# Nanobody mutations against a Papaver histidine-containing phosphotransfer protein

The nanobody covers a mostly helical surface of a histidine-containing phosphotransfer protein from Papaver, where nonpolar and aromatic side chains lie among polar and charged ones. All structures and binding outcomes here are computed, not measured.

Target sequence: MQGTLIRQQYDELVRMRGVVGLDFIVNVLTTFCNDMDDIISKLETQHMMRHPYIRPKWIEKIKESSHYVGSDKVTEACNEYQKAKKQRKAAKCERALLQLRREFNHVKSEFLEIIELERKIIRIQLQGPDTPAESTGSSSPRQP

Starting nanobody: EVQLVESGGGLVQAGGSLRLSCVASGITLGNGLLAWYRQPPGNERDWVATIYDSLTKSADSVKGRFTVSRDNAKNTLYLQMNSLEPEDTATYYCWDLSRGIWGQGTLVTVSS

The two are predicted to dock like this:
Amino acid sequence: MQGTLIRQQYDELVRMRGVVGLDFIVNVLTTFCNDMDDIISKLETQHMMRHPYIRPKWIEKIKESSHYVGSDKVTEACNEYQKAKKQRKAAKCERALLQLRREFNHVKSEFLEIIELERKIIRIQLQGPDTPAESTGSSSPRQP
Amino acid sequence: EVQLVESGGGLVQAGGSLRLSCVASGITLGNGLLAWYRQPPGNERDWVATIYDSLTKSADSVKGRFTVSRDNAKNTLYLQMNSLEPEDTATYYCWDLSRGIWGQGTLVTVSS
């Protein structure tokens, strides 16, 4: 079930893959994961150092990026963090940041699986039509 | 209300240039996955170019002539079209993939 949270967004990316190519989609997913990891790490560092002010642009970017990949749980964690910070409830802030990291790590894990599968497909295609298990080049032309 | 509004279309001679703009309102485009499509008269909507963050890709038919870019400070997606050909005549649409939102389009007519 948890894998299906990403599946809807994966289906949209698969549709775009047919237009933009496999390598572009891998680059997009890699860029997303790296950027999100960096921003979340900055938030965690700022929280651990007890800075009194959150940079609104960091939270906004996390929410925007989560919307693009369809992860409501990351957005929810961001909202809980902002709420707890406004209420000055330190324990709730920490809990929300842990939830944010956990939900992002789940999304990242799903995307890393997708990236690995796409790279495997690319390697098979570069080896050419000699791939034995295939319905590729030979099966369609004459199909009954 | 959330809208994407294209502008910059018009009539231009073959070999000329145009820059299309797509301004978002009600949302921030950010670094999301955005695209330009076009629909030639009487034909289906065709992909033109895509941008995500700083990554870009264009269709083979426009490669080297069209460049997609964005300006996050202006919340605007651009399409720079150079060396225009009559076959580039179409209504051009911007598209935000993750939100499923299309603009209303801007007509580009390239005369010979």

Numbering runs sequentially along each chain, with no antibody scheme. Mutations are always in the binder, and each mutant is compared with the working design, the best so far.

## K to N at position 57, D to E at position 96

Applied to the starting design, this pair is predicted to disfavor binding. Beforehand, CDR2's K57 lies against target V20 and F24 and hydrogen-bonds to V20's backbone, while CDR3's D96 has no stable partner. Asparagine may be too short to substitute, but the mutant cannot be placed reliably.

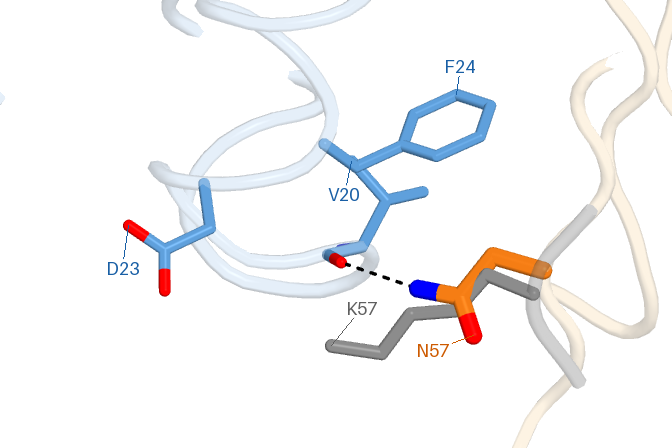
K to N at position 57 near target V20, D23 and F24, with the old side chain gray, the new orange and target residues blue. The close-ups each come from a single predicted structure, whose polar contacts are dashed; the text follows the consensus of the predictions, so the two can differ.

## T to R at position 28, T to I at position 56, R to Y at position 99

This mutant greatly underperforms the working design in predicted binding. Originally, binder T28 and T56 only graze the target, and R99 rests on target H67. With no dependable model of the new complex, the contacts leave the loss unexplained.

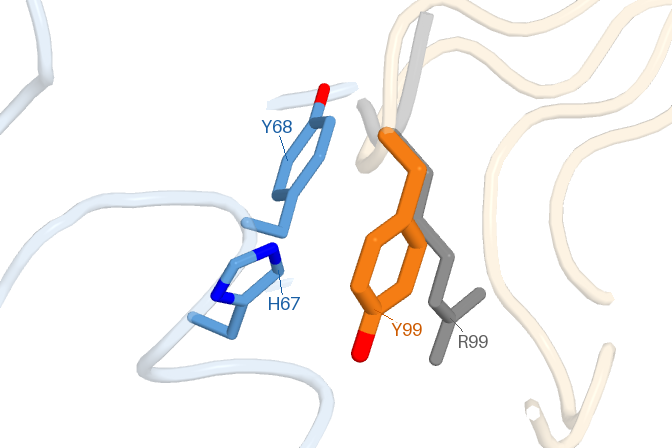
R to Y at position 99 near target H67 and Y68.

## Y to W at position 52, S to Q at position 98

The double mutant loses predicted affinity. In the working design, CDR2's Y52 sits against target V28, T31 and F32, and CDR3's S98 meets target Y68. Either larger replacement could crowd its site, though the mutant's placement is uncertain.

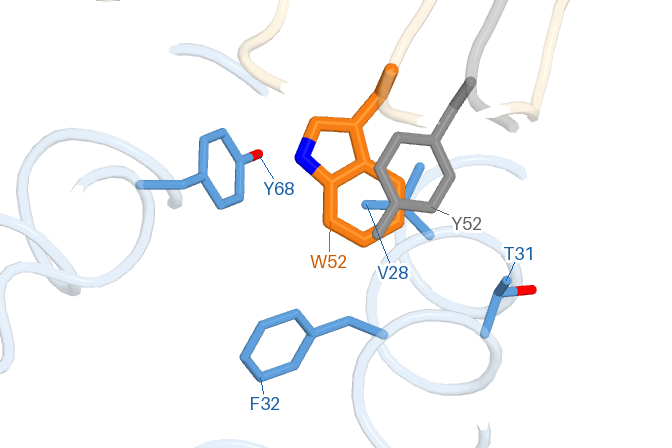
Y to W at position 52 near target V28, T31, F32 and Y68.

## T to Y at position 28, Y to L at position 52, T to F at position 56

In this model, these mutations appear to leave the binder far worse at binding. No convincing complex emerges. Two marginal positions gain rings while binder position 52 loses one, whose flat face may suit target V28, T31 and F32.

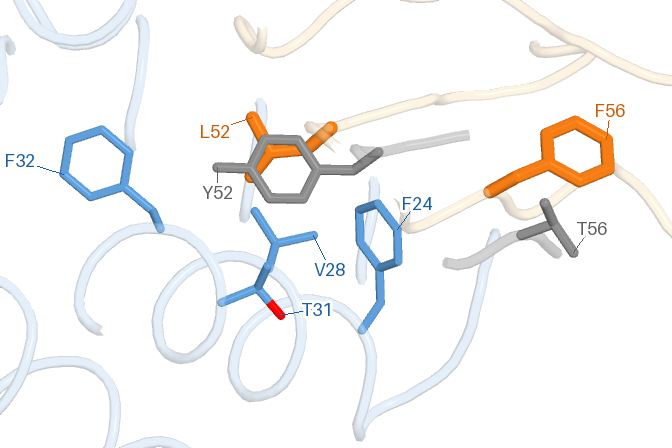
Y to L at position 52 and T to F at position 56 near target F24, V28, T31 and F32.

## T to L at position 50, L to V at position 55

Together, these CDR2 mutations strongly disfavor predicted binding. Both original residues touch target F24, and binder L55 also reaches target N27 and V28. Enlarging one and shortening the other may spoil that fit, although the new arrangement is unresolved.

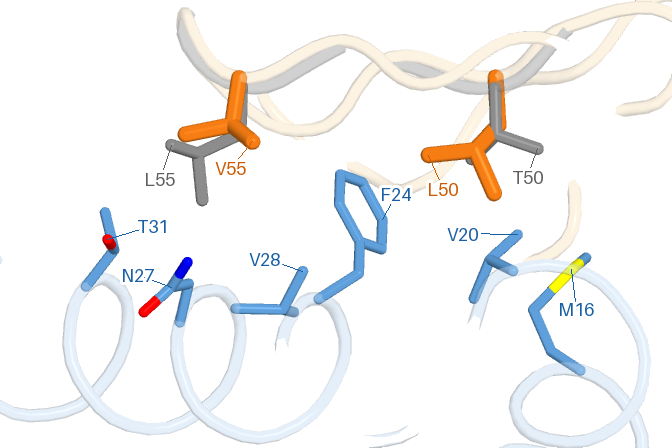
T to L at position 50 and L to V at position 55, overlaid on the earlier pose near target F24, N27 and V28.

## N to I at position 31, D to R at position 53, G to R at position 100

The binder carrying these mutations outperforms the working design in predicted binding and replaces it. At binder position 53, a negative charge near target D35 gives way to a salt bridge. Position 100, formerly without a steady partner, now meets target Q8 and pairs with E12. CDR1's I31 settles against target E64 and S65, where asparagine only brushed K61 and Y68. Matching the target's acidic residues plausibly helps, but no mutation is isolated.

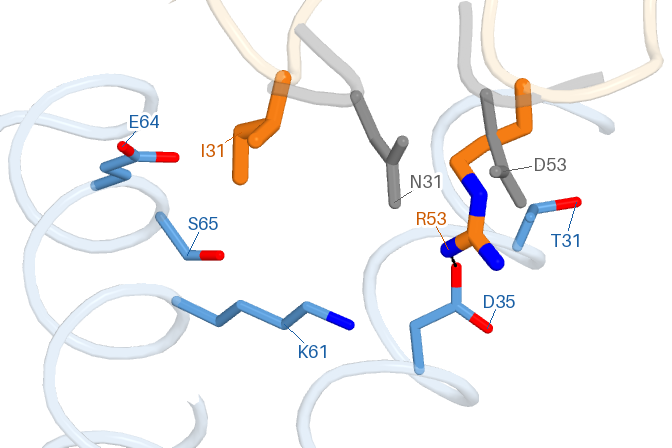
D to R at position 53 and N to I at position 31 near target D35, E64 and S65.

## S to E at position 98, R to L at position 99

This CDR3 mutant roughly keeps its predicted affinity and is not adopted. Binder position 98 exchanges contact with target Y68 for glancing touches on Q9 and H67, while position 99 stays unengaged. Binder L97 gains target L13, perhaps compensating.

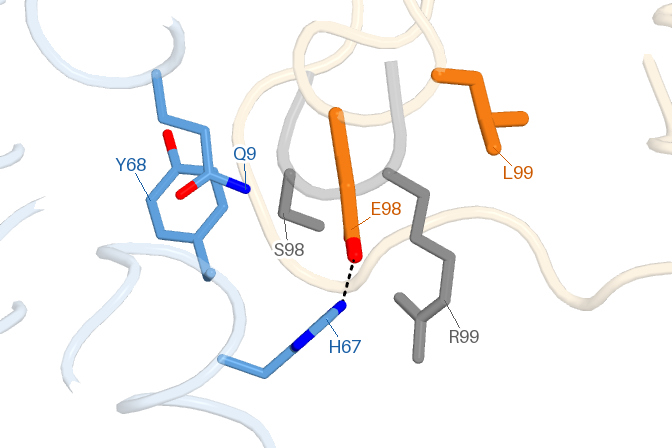
S to E at position 98 and R to L at position 99 near target Q9, H67 and Y68.

## Y to R at position 52, L to Y at position 97

As modelled, this pair appears to make binding much worse. Previously, binder Y52 contacts target V28 and T31, and binder L97 contacts target E12 and Y68. Charge at the first site or bulk at the second could be responsible, but no trustworthy structure distinguishes them.

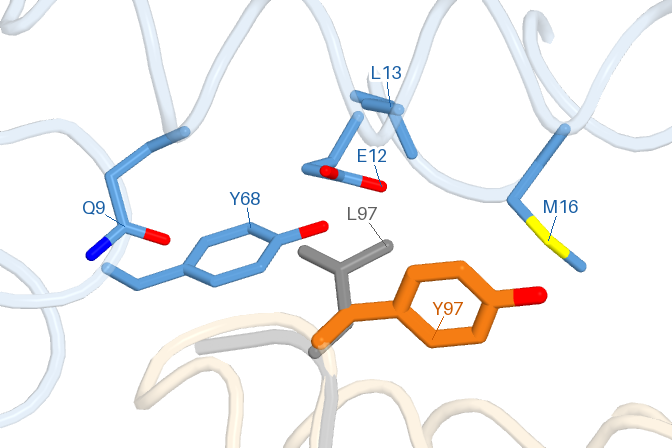
L to Y at position 97, overlaid on the earlier pose near target E12, L13, M16 and Y68.

## T to G at position 50, R to N at position 53, K to R at position 57

Applied to the working design, these mutations heavily disfavor computed binding. They remove a side chain touching target F24, neutralize target D35's partner and alter the hydrogen-bond donor to target V20. Any of these could matter, and the mutant finds no clear orientation.

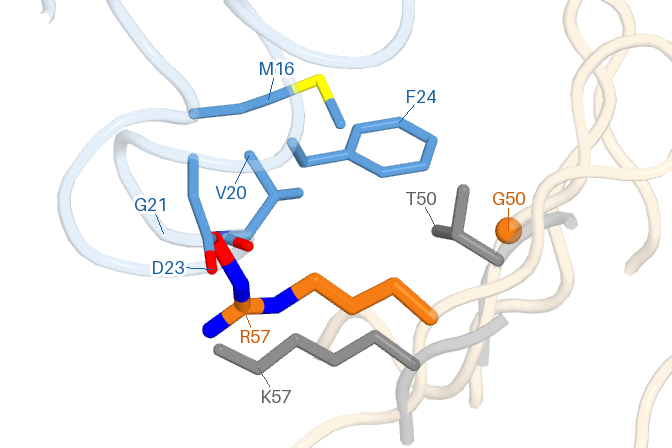
K to R at position 57 and T to G at position 50 near target V20, D23 and F24.

## G to H at position 32, R to K at position 100

This mutant about matches the working design in predicted binding and is set aside. CDR1's H32 leans on target Y68, which glycine hardly reached, while binder L97 moves from target Y68 to L13. Binder K100 preserves the Q8 contact and E12 salt bridge on the target, suggesting either positive residue serves.

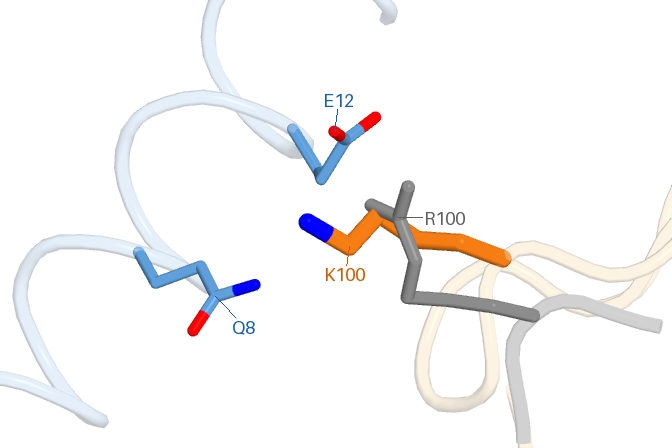
R to K at position 100 near target Q8 and E12.

## R to G at position 53, L to V at position 55

The resulting binder loses modelled affinity. Glycine gives up the salt bridge to target D35, and valine keeps target F24 but loses N27 and V28. The binder also shifts, so the smaller side chains may anchor CDR2 less well.

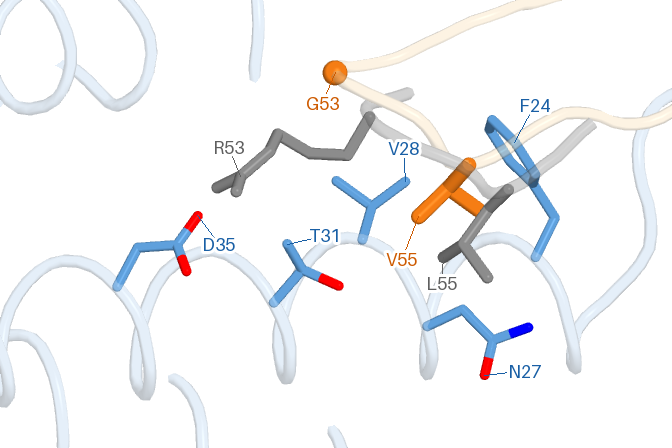
R to G at position 53 and L to V at position 55 near target F24, N27, V28 and D35.

## L to I at position 29, L to Y at position 55

In this model, the pair appears to leave the binder far better at binding, and both mutations carry forward. Binder position 29 has no lasting contact before or after. Binder Y55 retains target F24 and N27 but not V28, while target F24 gains binder L33 and loses T50 and K57. A broad ring may suit this patch, though the contacts do not explain so large a gain.

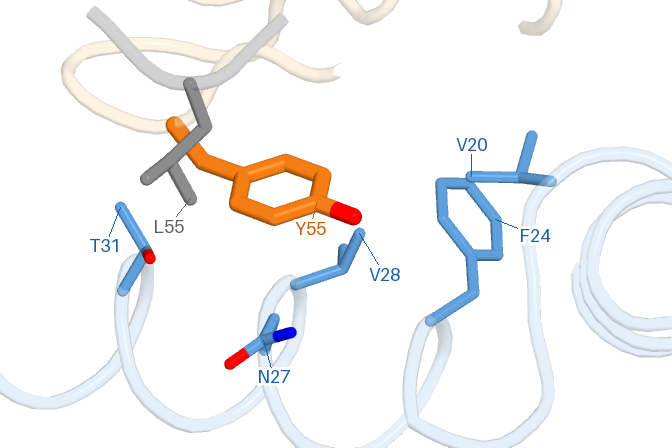
L to Y at position 55 near target F24, N27 and V28.

## L to I at position 33, R to Y at position 53

These mutations are expected to disfavor binding. CDR1's L33 touches target M16, F24 and V28 and makes a backbone hydrogen bond to Y68, whereas isoleucine keeps only V28. Binder Y53 preserves contacts with target T31, D35 and S65 but cannot form the salt bridge. Either loss could contribute.

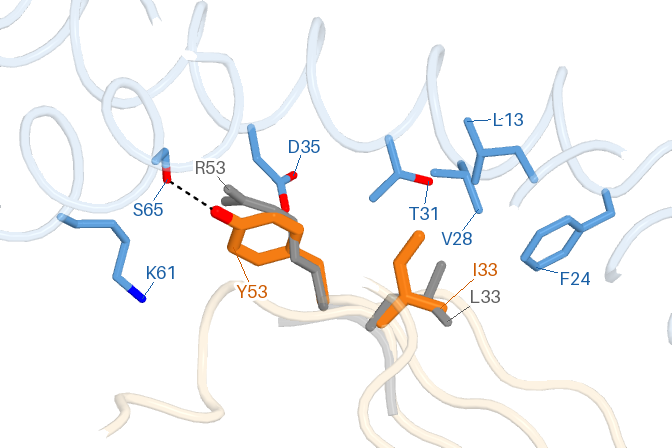
L to I at position 33 and R to Y at position 53 near target F24, V28, D35 and S65.

## I to T at position 31, T to S at position 50, L to Y at position 97

This mutant falls far below the working design in predicted binding. Beforehand, binder I31 meets target K61 and E64, binder T50 is marginal, and binder L97 meets target E12 and L13. The new complex is uncertain, but a second large loss involving tyrosine at position 97 suggests limited room there.

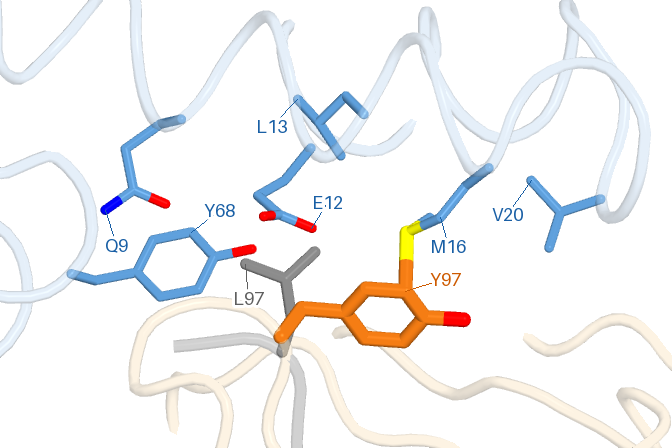
L to Y at position 97 near target E12, L13 and M16.

## R to K at position 53, Y to I at position 55

This CDR2 mutant loses computed affinity. Lysine keeps the salt bridge to target D35 but lacks arginine's packing and its hydrogen bond to target S65, so charge alone may not suffice. Isoleucine adds target V28, yet binder L33 loses target F24 and Y68.

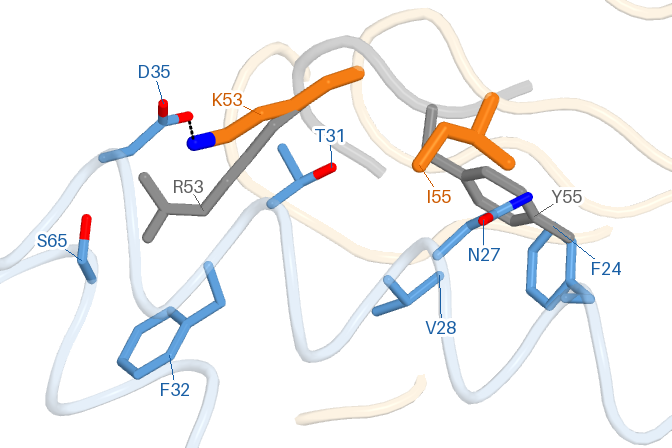
R to K at position 53 and Y to I at position 55 near target F24, N27, D35 and S65.

## Y to L at position 55, R to H at position 100

In the prediction, this pair appears to weaken binding. Histidine, usually neutral, replaces the salt bridge to target E12 with a hydrogen bond. Leucine regains target V28, and target F24 returns from binder L33 to T50 and K57. Both changes may play a part.

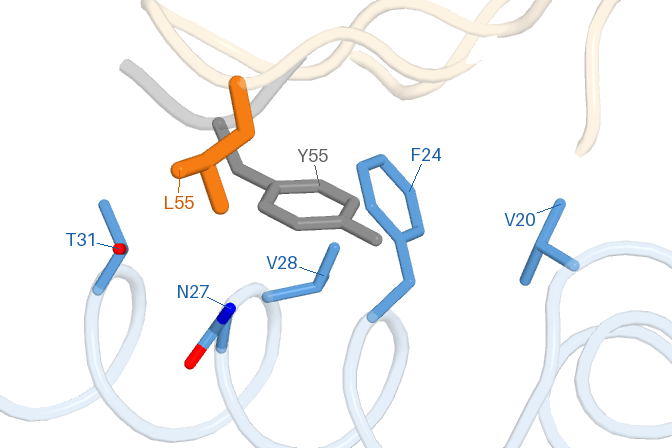
Y to L at position 55 near target F24, N27 and V28.

## L to F at position 33, R to Y at position 53, L to N at position 97

Applied together, these mutations sharply disfavor modelled binding. The binder shifts: its F33 lacks leucine's contacts with target V28 and Y68, its Y53 leaves target D35 and S65 for V28 and F32, and its N97 only skims the surface. Binder Y52 loses target T31 and F32, perhaps displaced by the new rings.

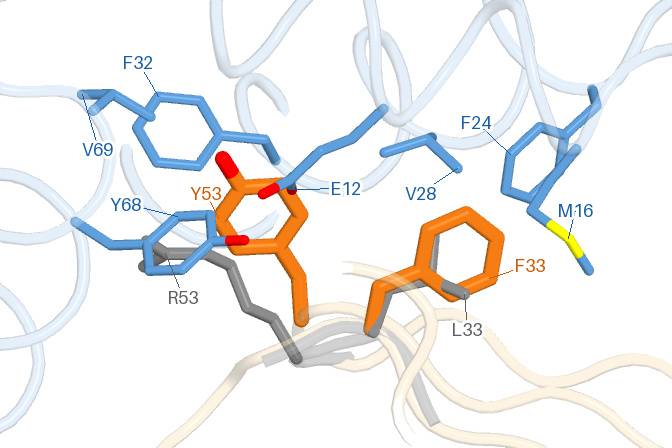
L to F at position 33 and R to Y at position 53 near target M16, F24, V28 and F32, with the old binder overlaid on the new pose.

## G to H at position 32, Y to F at position 52

The binder with this pair outperforms the working design in predicted binding and succeeds it. Binder H32 again rests on target Y68. Binder F52 keeps target V28, T31 and F32, while neighboring R53 gains target F32 and loses its salt bridge. Shedding a hydroxyl may suit this largely nonpolar site, especially as the earlier H32 mutant was neutral, but neither mutation is tested alone.

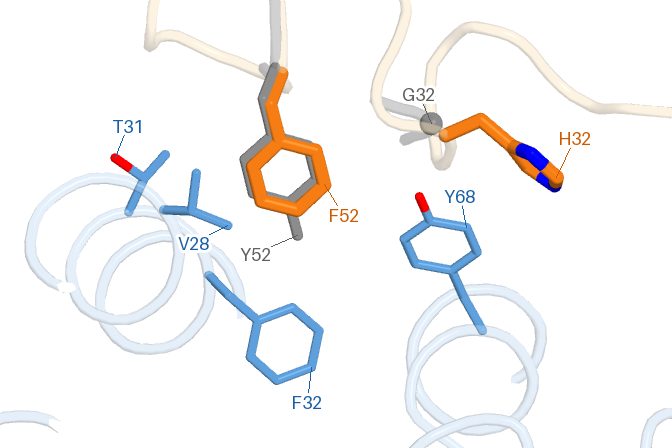
G to H at position 32 and Y to F at position 52 near target V28, T31, F32 and Y68.

## The resulting design

That last mutant is the overall best, with a confidently modelled interface and far better predicted binding than the start. Its new residues are I29, I31, H32, F52, R53, Y55 and R100.

Final sequence: EVQLVESGGGLVQAGGSLRLSCVASGITIGIHLLAWYRQPPGNERDWVATIFRSYTKSADSVKGRFTVSRDNAKNTLYLQMNSLEPEDTATYYCWDLSRRIWGQGTLVTVSS

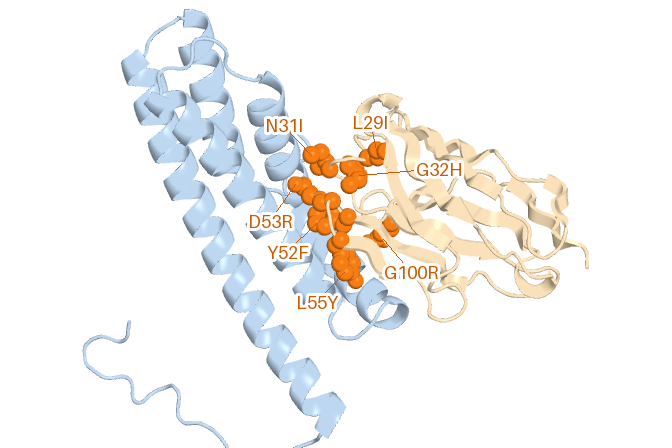
The whole final complex, with the target pale blue, the binder pale orange and side chains that differ from the start as orange spheres.

## What this target wants from a binder

The predictions favor aromatic and nonpolar side chains over target F24, V28 and F32, supplied by binder F52, Y55 and L33. Framework W47 covers target V19 and V20, binder L97 meets target E12 and M16, and binder I31, H32 and S98 gather around target Y68.

They also favor positive residues facing the target's acids. Binder K57 ends up paired with target D23, and arginine or lysine at position 100 pairs with target E12. Binder R53 finishes against target F32 and D35, hydrogen-bonded to S65, so its reach may matter alongside its charge.

The predictions argue against tryptophan, leucine or arginine at binder position 52, valine at 55, tyrosine at 97, and replacing L33, R53 or K57. Each caution is an inference from mutations made in combination.